Tuning a nanobody against adenosylcobinamide kinase

The target is adenosylcobinamide kinase from Bacillota: MVLVIGGTGSGKLDYVKSLGYSQEEIADGLIDGRSVVYHLQNIVFDDPDRAPELLDVLLEKEVVVCDEVGSGIIPLSARERQAREATGRLCIQLAKHASRVVRLVCGIPTVIKG

The starting nanobody, numbered sequentially along its chain: QVQLQESGGGLVQAGGSLRLSCAASGNISRILFMGWYRQAPGKEREFVAGIGNIITGYADSVKGRFTISRDNAKNTVYLQMNSLKPEDTAVYYCAAYLLSDKKEYWGQGTQVTVSS

Here is the predicted structure of the unmutated complex.
């Protein structure tokens, strides 16, 4: 499994497509039979308490894409804070087990693991 | 395991509306996401709409025209299809993704035909 991370609008979708994945292969904001999971942070927001249970299914995917959230002093709801924390914990476990981790900054991919 | 039964398909004129239903039974507490997919003759199956706990998602081609909703008391997911077009003609499938099984379960499909 390849983990792709980066800020909102950092070029993650274009990078995934450059690997040869079509739009039809990309599951956006949900998990189904498709091989690429996009917007993982939205899936965690849907049910933050369930996030740890997603690890095993996500590790069987070809690519998992998640926003890298740099939290400043922006006020968040309790649910938003819980989801952000759960996403961070899940991404640590994903990166630990991923064969490759790629970080996007300004459209530039950097392999940080693998 | 889950069993899915679709209903509500049929023939409708362009501009009309239909409401599809998908009743789920079995290990329904294990469902991560439910959704609607469709397949026109000679085409690949495509995502239409999906629903999780609180989030919904739509394919661009149906956004603003179709609405997915759920009745938890009946374990039923609905697809309200408005402003139907001939290109919406397809067999519509309900699907449920079970986390424990790491796979989708599918209904048998219901035909939707939109005449011009």

However plausible they look, the structures and binding effects described here are computed predictions, not measurements.

1. Q: Would swapping the starting design, our first baseline, for the N53F/L99F variant improve binding? A: No, a large setback is predicted. In the baseline, N53 in CDR2 hydrogen-bonds with target D46, while L99 in CDR3 rests against the target's helical E53, L54 and V57. Phenylalanine removes a polar group at one site and adds bulk at both. The variant has no reliable modelled placement, and either substitution could be responsible.

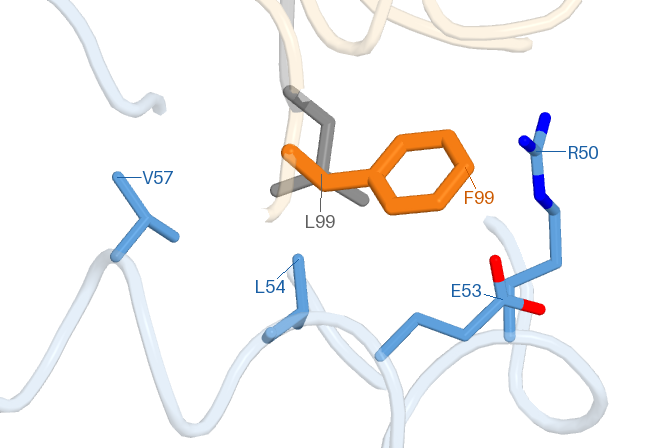
L99F is shown near target R50, E53, L54 and V57, with the old side chain gray, the new one orange and target residues blue. These views use one predicted model apiece and draw its polar contacts as dashes; the text follows the consensus of the predictions, so the two can differ.

2. Q: What's the binding outcome of I55D? A: A large predicted reduction. I55 in CDR2 leans on target D46 and hydrogen-bonds to it through its own backbone. The variant's contacts are uncertain, but aspartate probably trades that packing for repulsion between neighbouring acids.

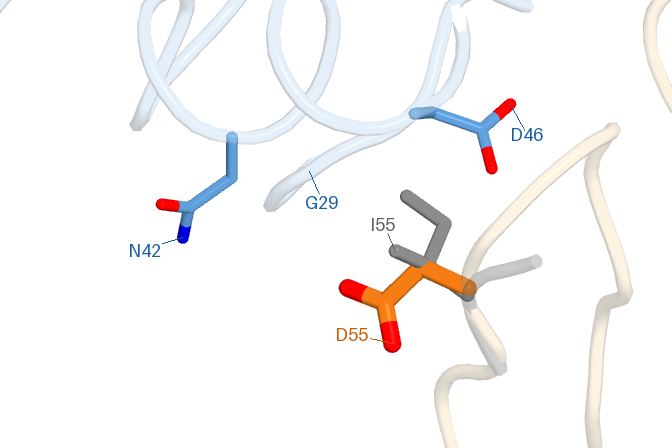
I55D, laid onto the baseline's pose, is shown with target G29, N42 and D46.

3. Q: Is the I54P/L99F variant predicted to bind more tightly than the baseline? A: No, it is predicted to bind far less tightly. I54 in CDR2 touches target F45 and D46 and makes a backbone hydrogen bond to the latter. Proline lacks an amide hydrogen and stiffens the loop, so it may disrupt that arrangement. However, no dependable complex emerges, and L99F could also contribute.

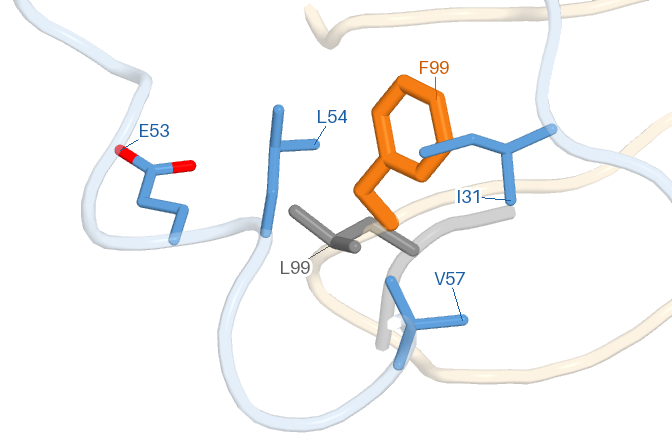
L99F is shown with target I31, E53, L54 and V57.

4. Q: Would K102T/E104N be expected to bind less well than the baseline? A: Yes, weaker binding is predicted. In CDR3, T102 still touches target E60 but loses lysine's salt bridge to it and the contacts with target D56 and V57. N104 keeps the hydrogen bond to the target G33 backbone, shedding both the packing and the charge conflict with target D32. Binder L99 also leaves target L54 and V57. A new salt bridge from binder R30 to target E53 apparently cannot compensate.

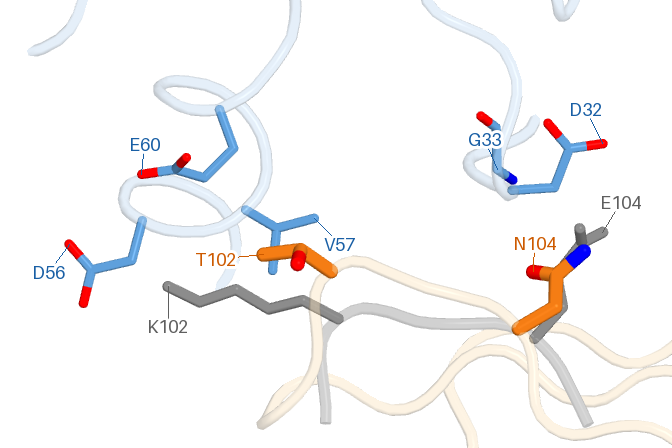
K102T/E104N is shown with target D32, G33, D56, V57 and E60.

5. Q: What is the net effect of F33G/L99N on binding? A: A large net loss is predicted, with no trustworthy binding position. F33 in CDR1 covers target L30, I31 and I43. Glycine removes that cover, while asparagine puts a polar group where binder L99 meets target L54 and V57. Losing hydrophobic contact in two places is a plausible cause.

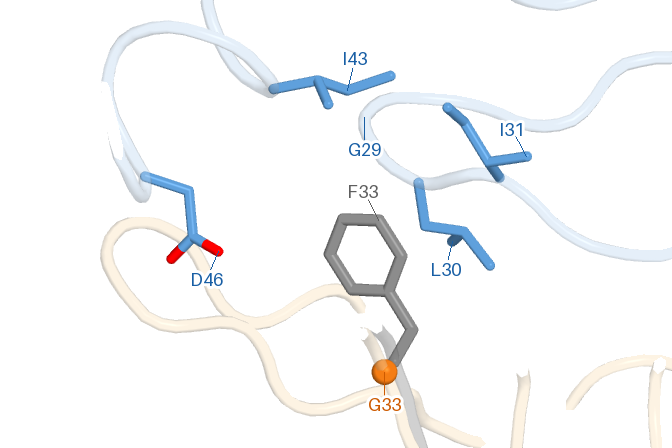
F33G, laid onto the baseline's pose, is shown with target L30, I31 and I43.

6. Q: If you don't mind my asking, does E104G reduce the binder's hold on the target? A: Yes, the predicted hold is reduced. Glycine avoids the like charge of target D32, but gives up the packing there and the hydrogen bond to target G33. Binder Y97 picks up a bond to that backbone while losing target I31 and V57, and binder L99 loses target L54. Despite its awkward charge, glutamate may help seat CDR3.

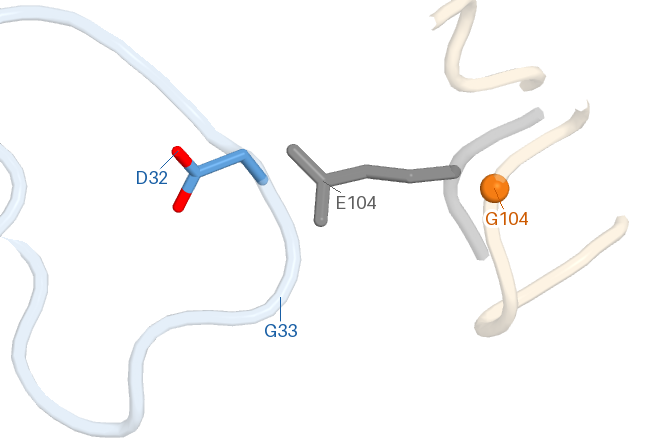
E104G is shown with target D32 and G33.

7. Q: Would swapping the baseline for Y97H/L99M improve binding? A: No, a severe setback is predicted. Y97 in CDR3 lies against target I31, D32 and V57. Histidine offers a smaller, polar ring, and methionine is more flexible than leucine. Either might loosen the hydrophobic packing, though the variant cannot be placed well enough to tell.

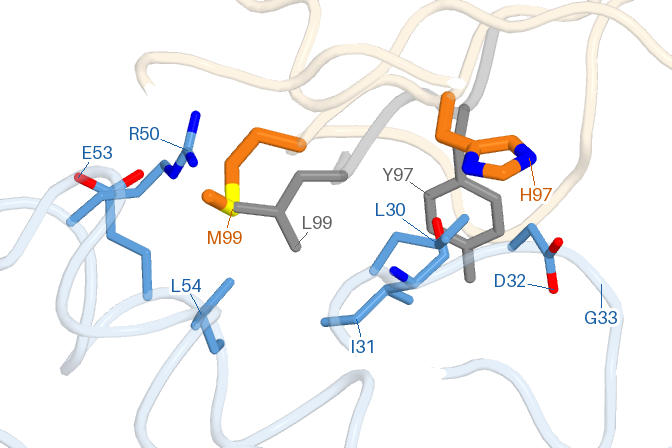
Y97H/L99M, laid onto the baseline's pose, is shown with target I31, D32, E53 and L54.

8. Q: What's the binding outcome of L32I/Y97I? A: A steep predicted reduction. L32 in CDR1 contacts target I31, R50 and L54, sharing the first with binder Y97. Isoleucine branches close to the backbone and may reproduce neither leucine's shape nor the ring's reach. Without a settled model of the complex, this remains conjecture.

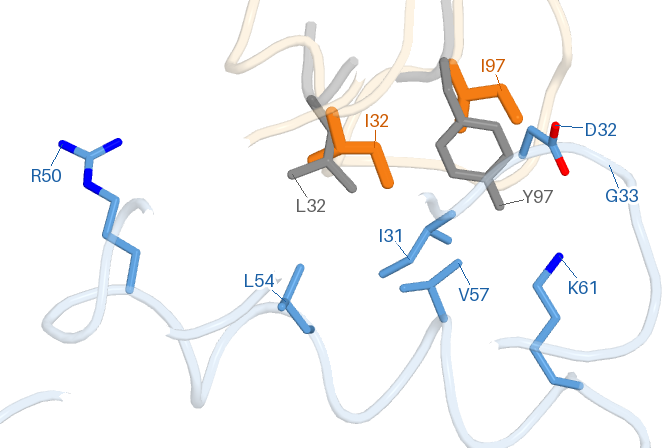
L32I/Y97I is shown with target I31, D32, R50, L54 and V57.

9. Q: Is the L32Q variant predicted to bind more tightly than the baseline? A: No, less tightly, according to the prediction. Glutamine only grazes target R50 and loses leucine's contacts with target I31 and L54. This lone substitution suggests that the patch prefers a nonpolar partner.

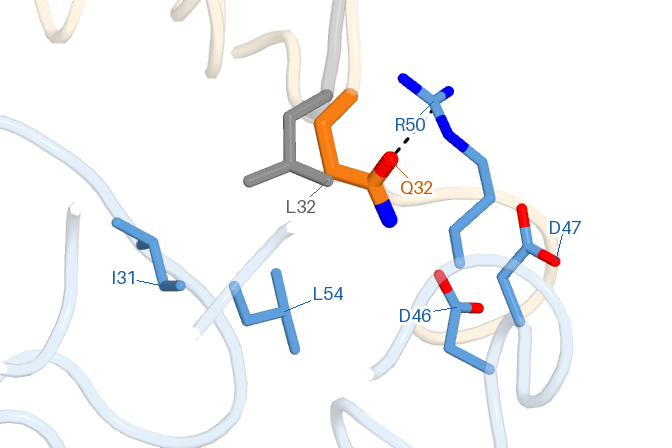
L32Q is shown with target I31, R50 and L54.

10. Q: Would I55T/Y97R be expected to bind less well than the baseline? A: Yes, much weaker binding is predicted. Threonine shrinks the side chain resting on target D46, and arginine replaces the ring beside hydrophobic target I31 and V57 with a flexible, charged chain. Both could cost packing, but the new contacts cannot be reliably assigned.

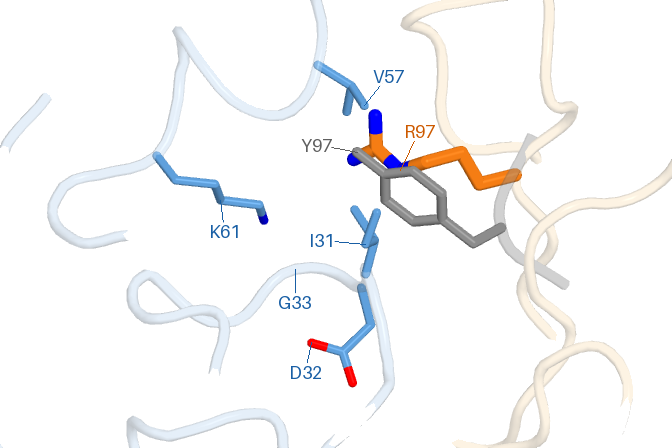
Y97R is shown with target I31, D32, G33, V57 and K61.

11. Q: What is the net effect of F33T on binding? A: A net gain is predicted. Threonine keeps contact with target L30 and gives up packing against target I31 and I43, instead touching target D32 and hydrogen-bonding to the target I31 backbone. A small hydroxyl-bearing side chain seems to suit this loop's accessible backbone. Elsewhere, binder R30 gains a salt bridge to target E53, while binder Y37 loses its hydrogen bond to target D32. F33T joins the baseline.

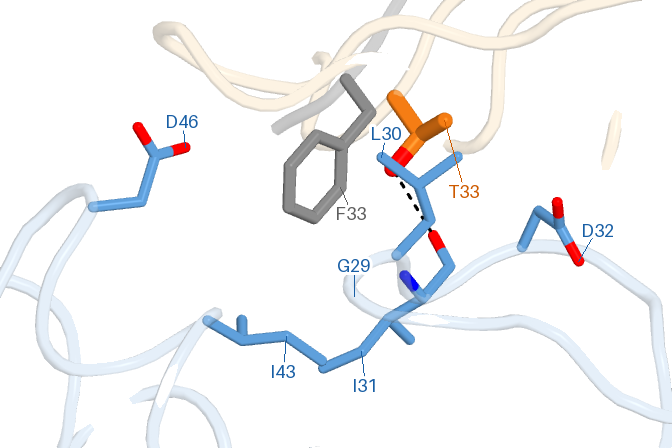
F33T is shown with target L30, I31, D32 and I43.

12. Q: May I ask whether G50L/I54V reduces the binder's hold? A: Yes, the predicted hold is greatly reduced. In CDR2, G50 scarcely reaches target L30, whereas leucine presses against target L30 and D32. V54 retains the backbone hydrogen bond to target D46. Meanwhile, binder T33 loses target D32, and binder I55 loses target G29 and N42. Leucine may crowd its neighbours, but the contacts do not clearly explain so large a drop.

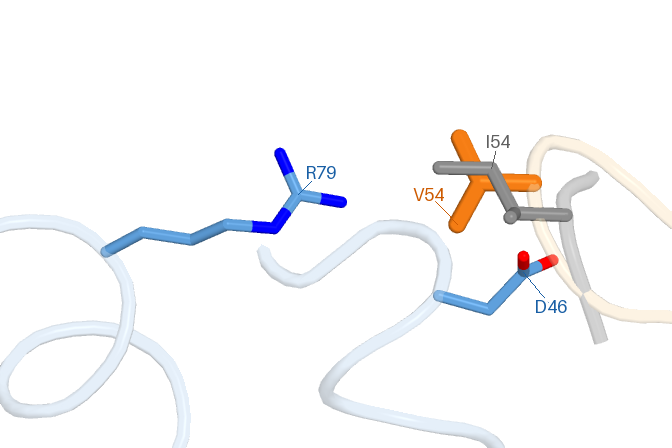
I54V is shown with target D46 and R79.

13. Q: Would swapping the baseline for Y97F/D101T improve binding? A: Yes, an improvement is predicted. F97 keeps tyrosine's contacts with target I31, D32, G33 and V57, so the hydroxyl appears dispensable. CDR3 position 101 has no lasting target contact before or after. Removing a negative charge near an acidic surface might help, but the contacts do not explain the gain. Both substitutions are carried forward.

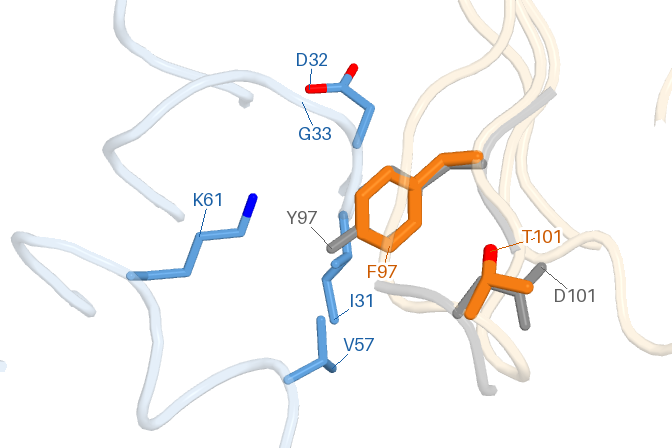
Y97F/D101T is shown with target I31, D32, G33 and V57.

14. Q: What's the binding outcome of G52Q/I54N? A: A predicted improvement. G52 in CDR2 merely brushes target L30 and D46, while glutamine settles against target L30 and hydrogen-bonds to the target I31 backbone. N54 bonds to target D46 through its side chain, replacing a backbone bond, and binder N53 makes a similar switch. Framework F47 also gains a backbone hydrogen bond to target E24. The amides seem well matched to these polar partners, though neither earns sole credit. Both enter the baseline.

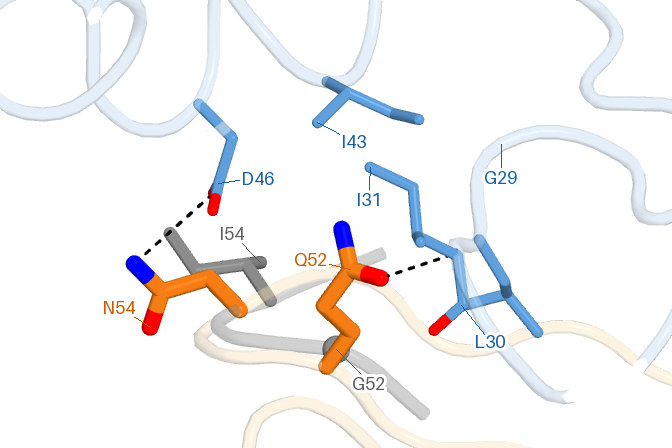
G52Q/I54N is shown with target L30, I31 and D46.

15. Q: Is the N54S/K102G variant predicted to bind more tightly than the baseline? A: No, it is predicted to bind about as tightly. S54 bonds to target D46 through its own backbone. G102 loses the salt bridge to target E60 and only skims target V57. New contacts, including binder L32 with target R50 and binder L99 with target E53, may offset this. The baseline stays unchanged this round.

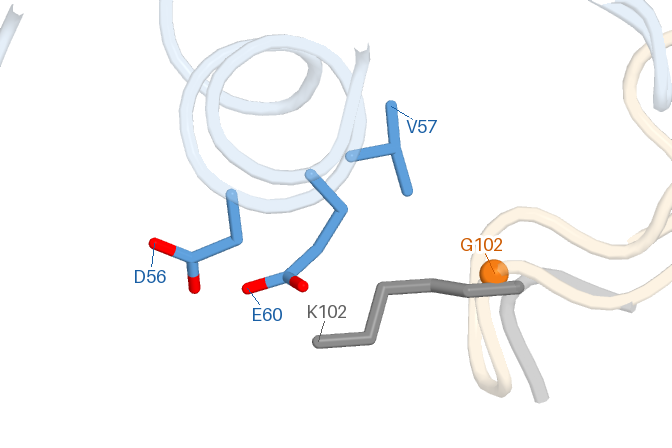
K102G is shown with target D56, V57 and E60.

16. Q: Would N54D be expected to bind less well than the baseline? A: Yes, weaker binding is predicted. Aspartate resembles asparagine in shape, but the hydrogen bond to target D46 gives way to two nearby negative charges, the likely cause. Binder F47 also loses its bond to target E24. N54 stays.

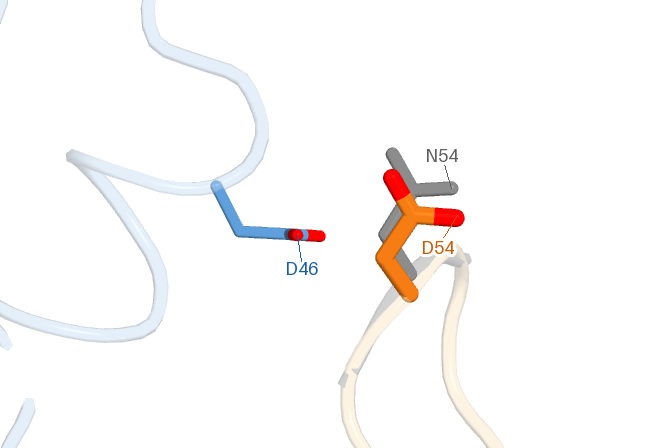
N54D is shown with target D46.

The best design carries F33T/G52Q/I54N/Y97F/D101T, has a confidently modelled interface, and is predicted to bind far better than the start: QVQLQESGGGLVQAGGSLRLSCAASGNISRILTMGWYRQAPGKEREFVAGIQNNITGYADSVKGRFTISRDNAKNTVYLQMNSLKPEDTAVYYCAAFLLSTKKEYWGQGTQVTVSS

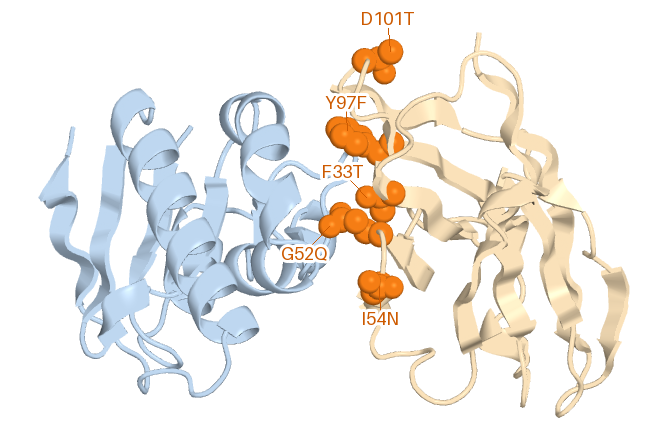
The whole final complex shows the target in pale blue, the binder in pale orange and the side chains that differ from the start as orange spheres.

The predictions favor a binder that combines hydrophobic packing with hydrogen bonds to the target's loop backbone. Around target I31, L54 and V57, they favor leucine at binder positions 32 and 99 and a six-membered aromatic ring at 97, although only 32 is tested alone. For the target I31 backbone, they favor a small polar threonine at binder 33 and a longer glutamine at 52. Target D46 suits hydrogen-bonding amides at binder 53 and 54, with isoleucine alongside at 55. Binder E104 appears worth keeping, while the K102 salt bridge seems negotiable. The predictions argue against acids at binder 54 or 55 and a polar residue at 32, and, less certainly because these come in pairs, against extra bulk at 50, 53 or 99 and proline at 54.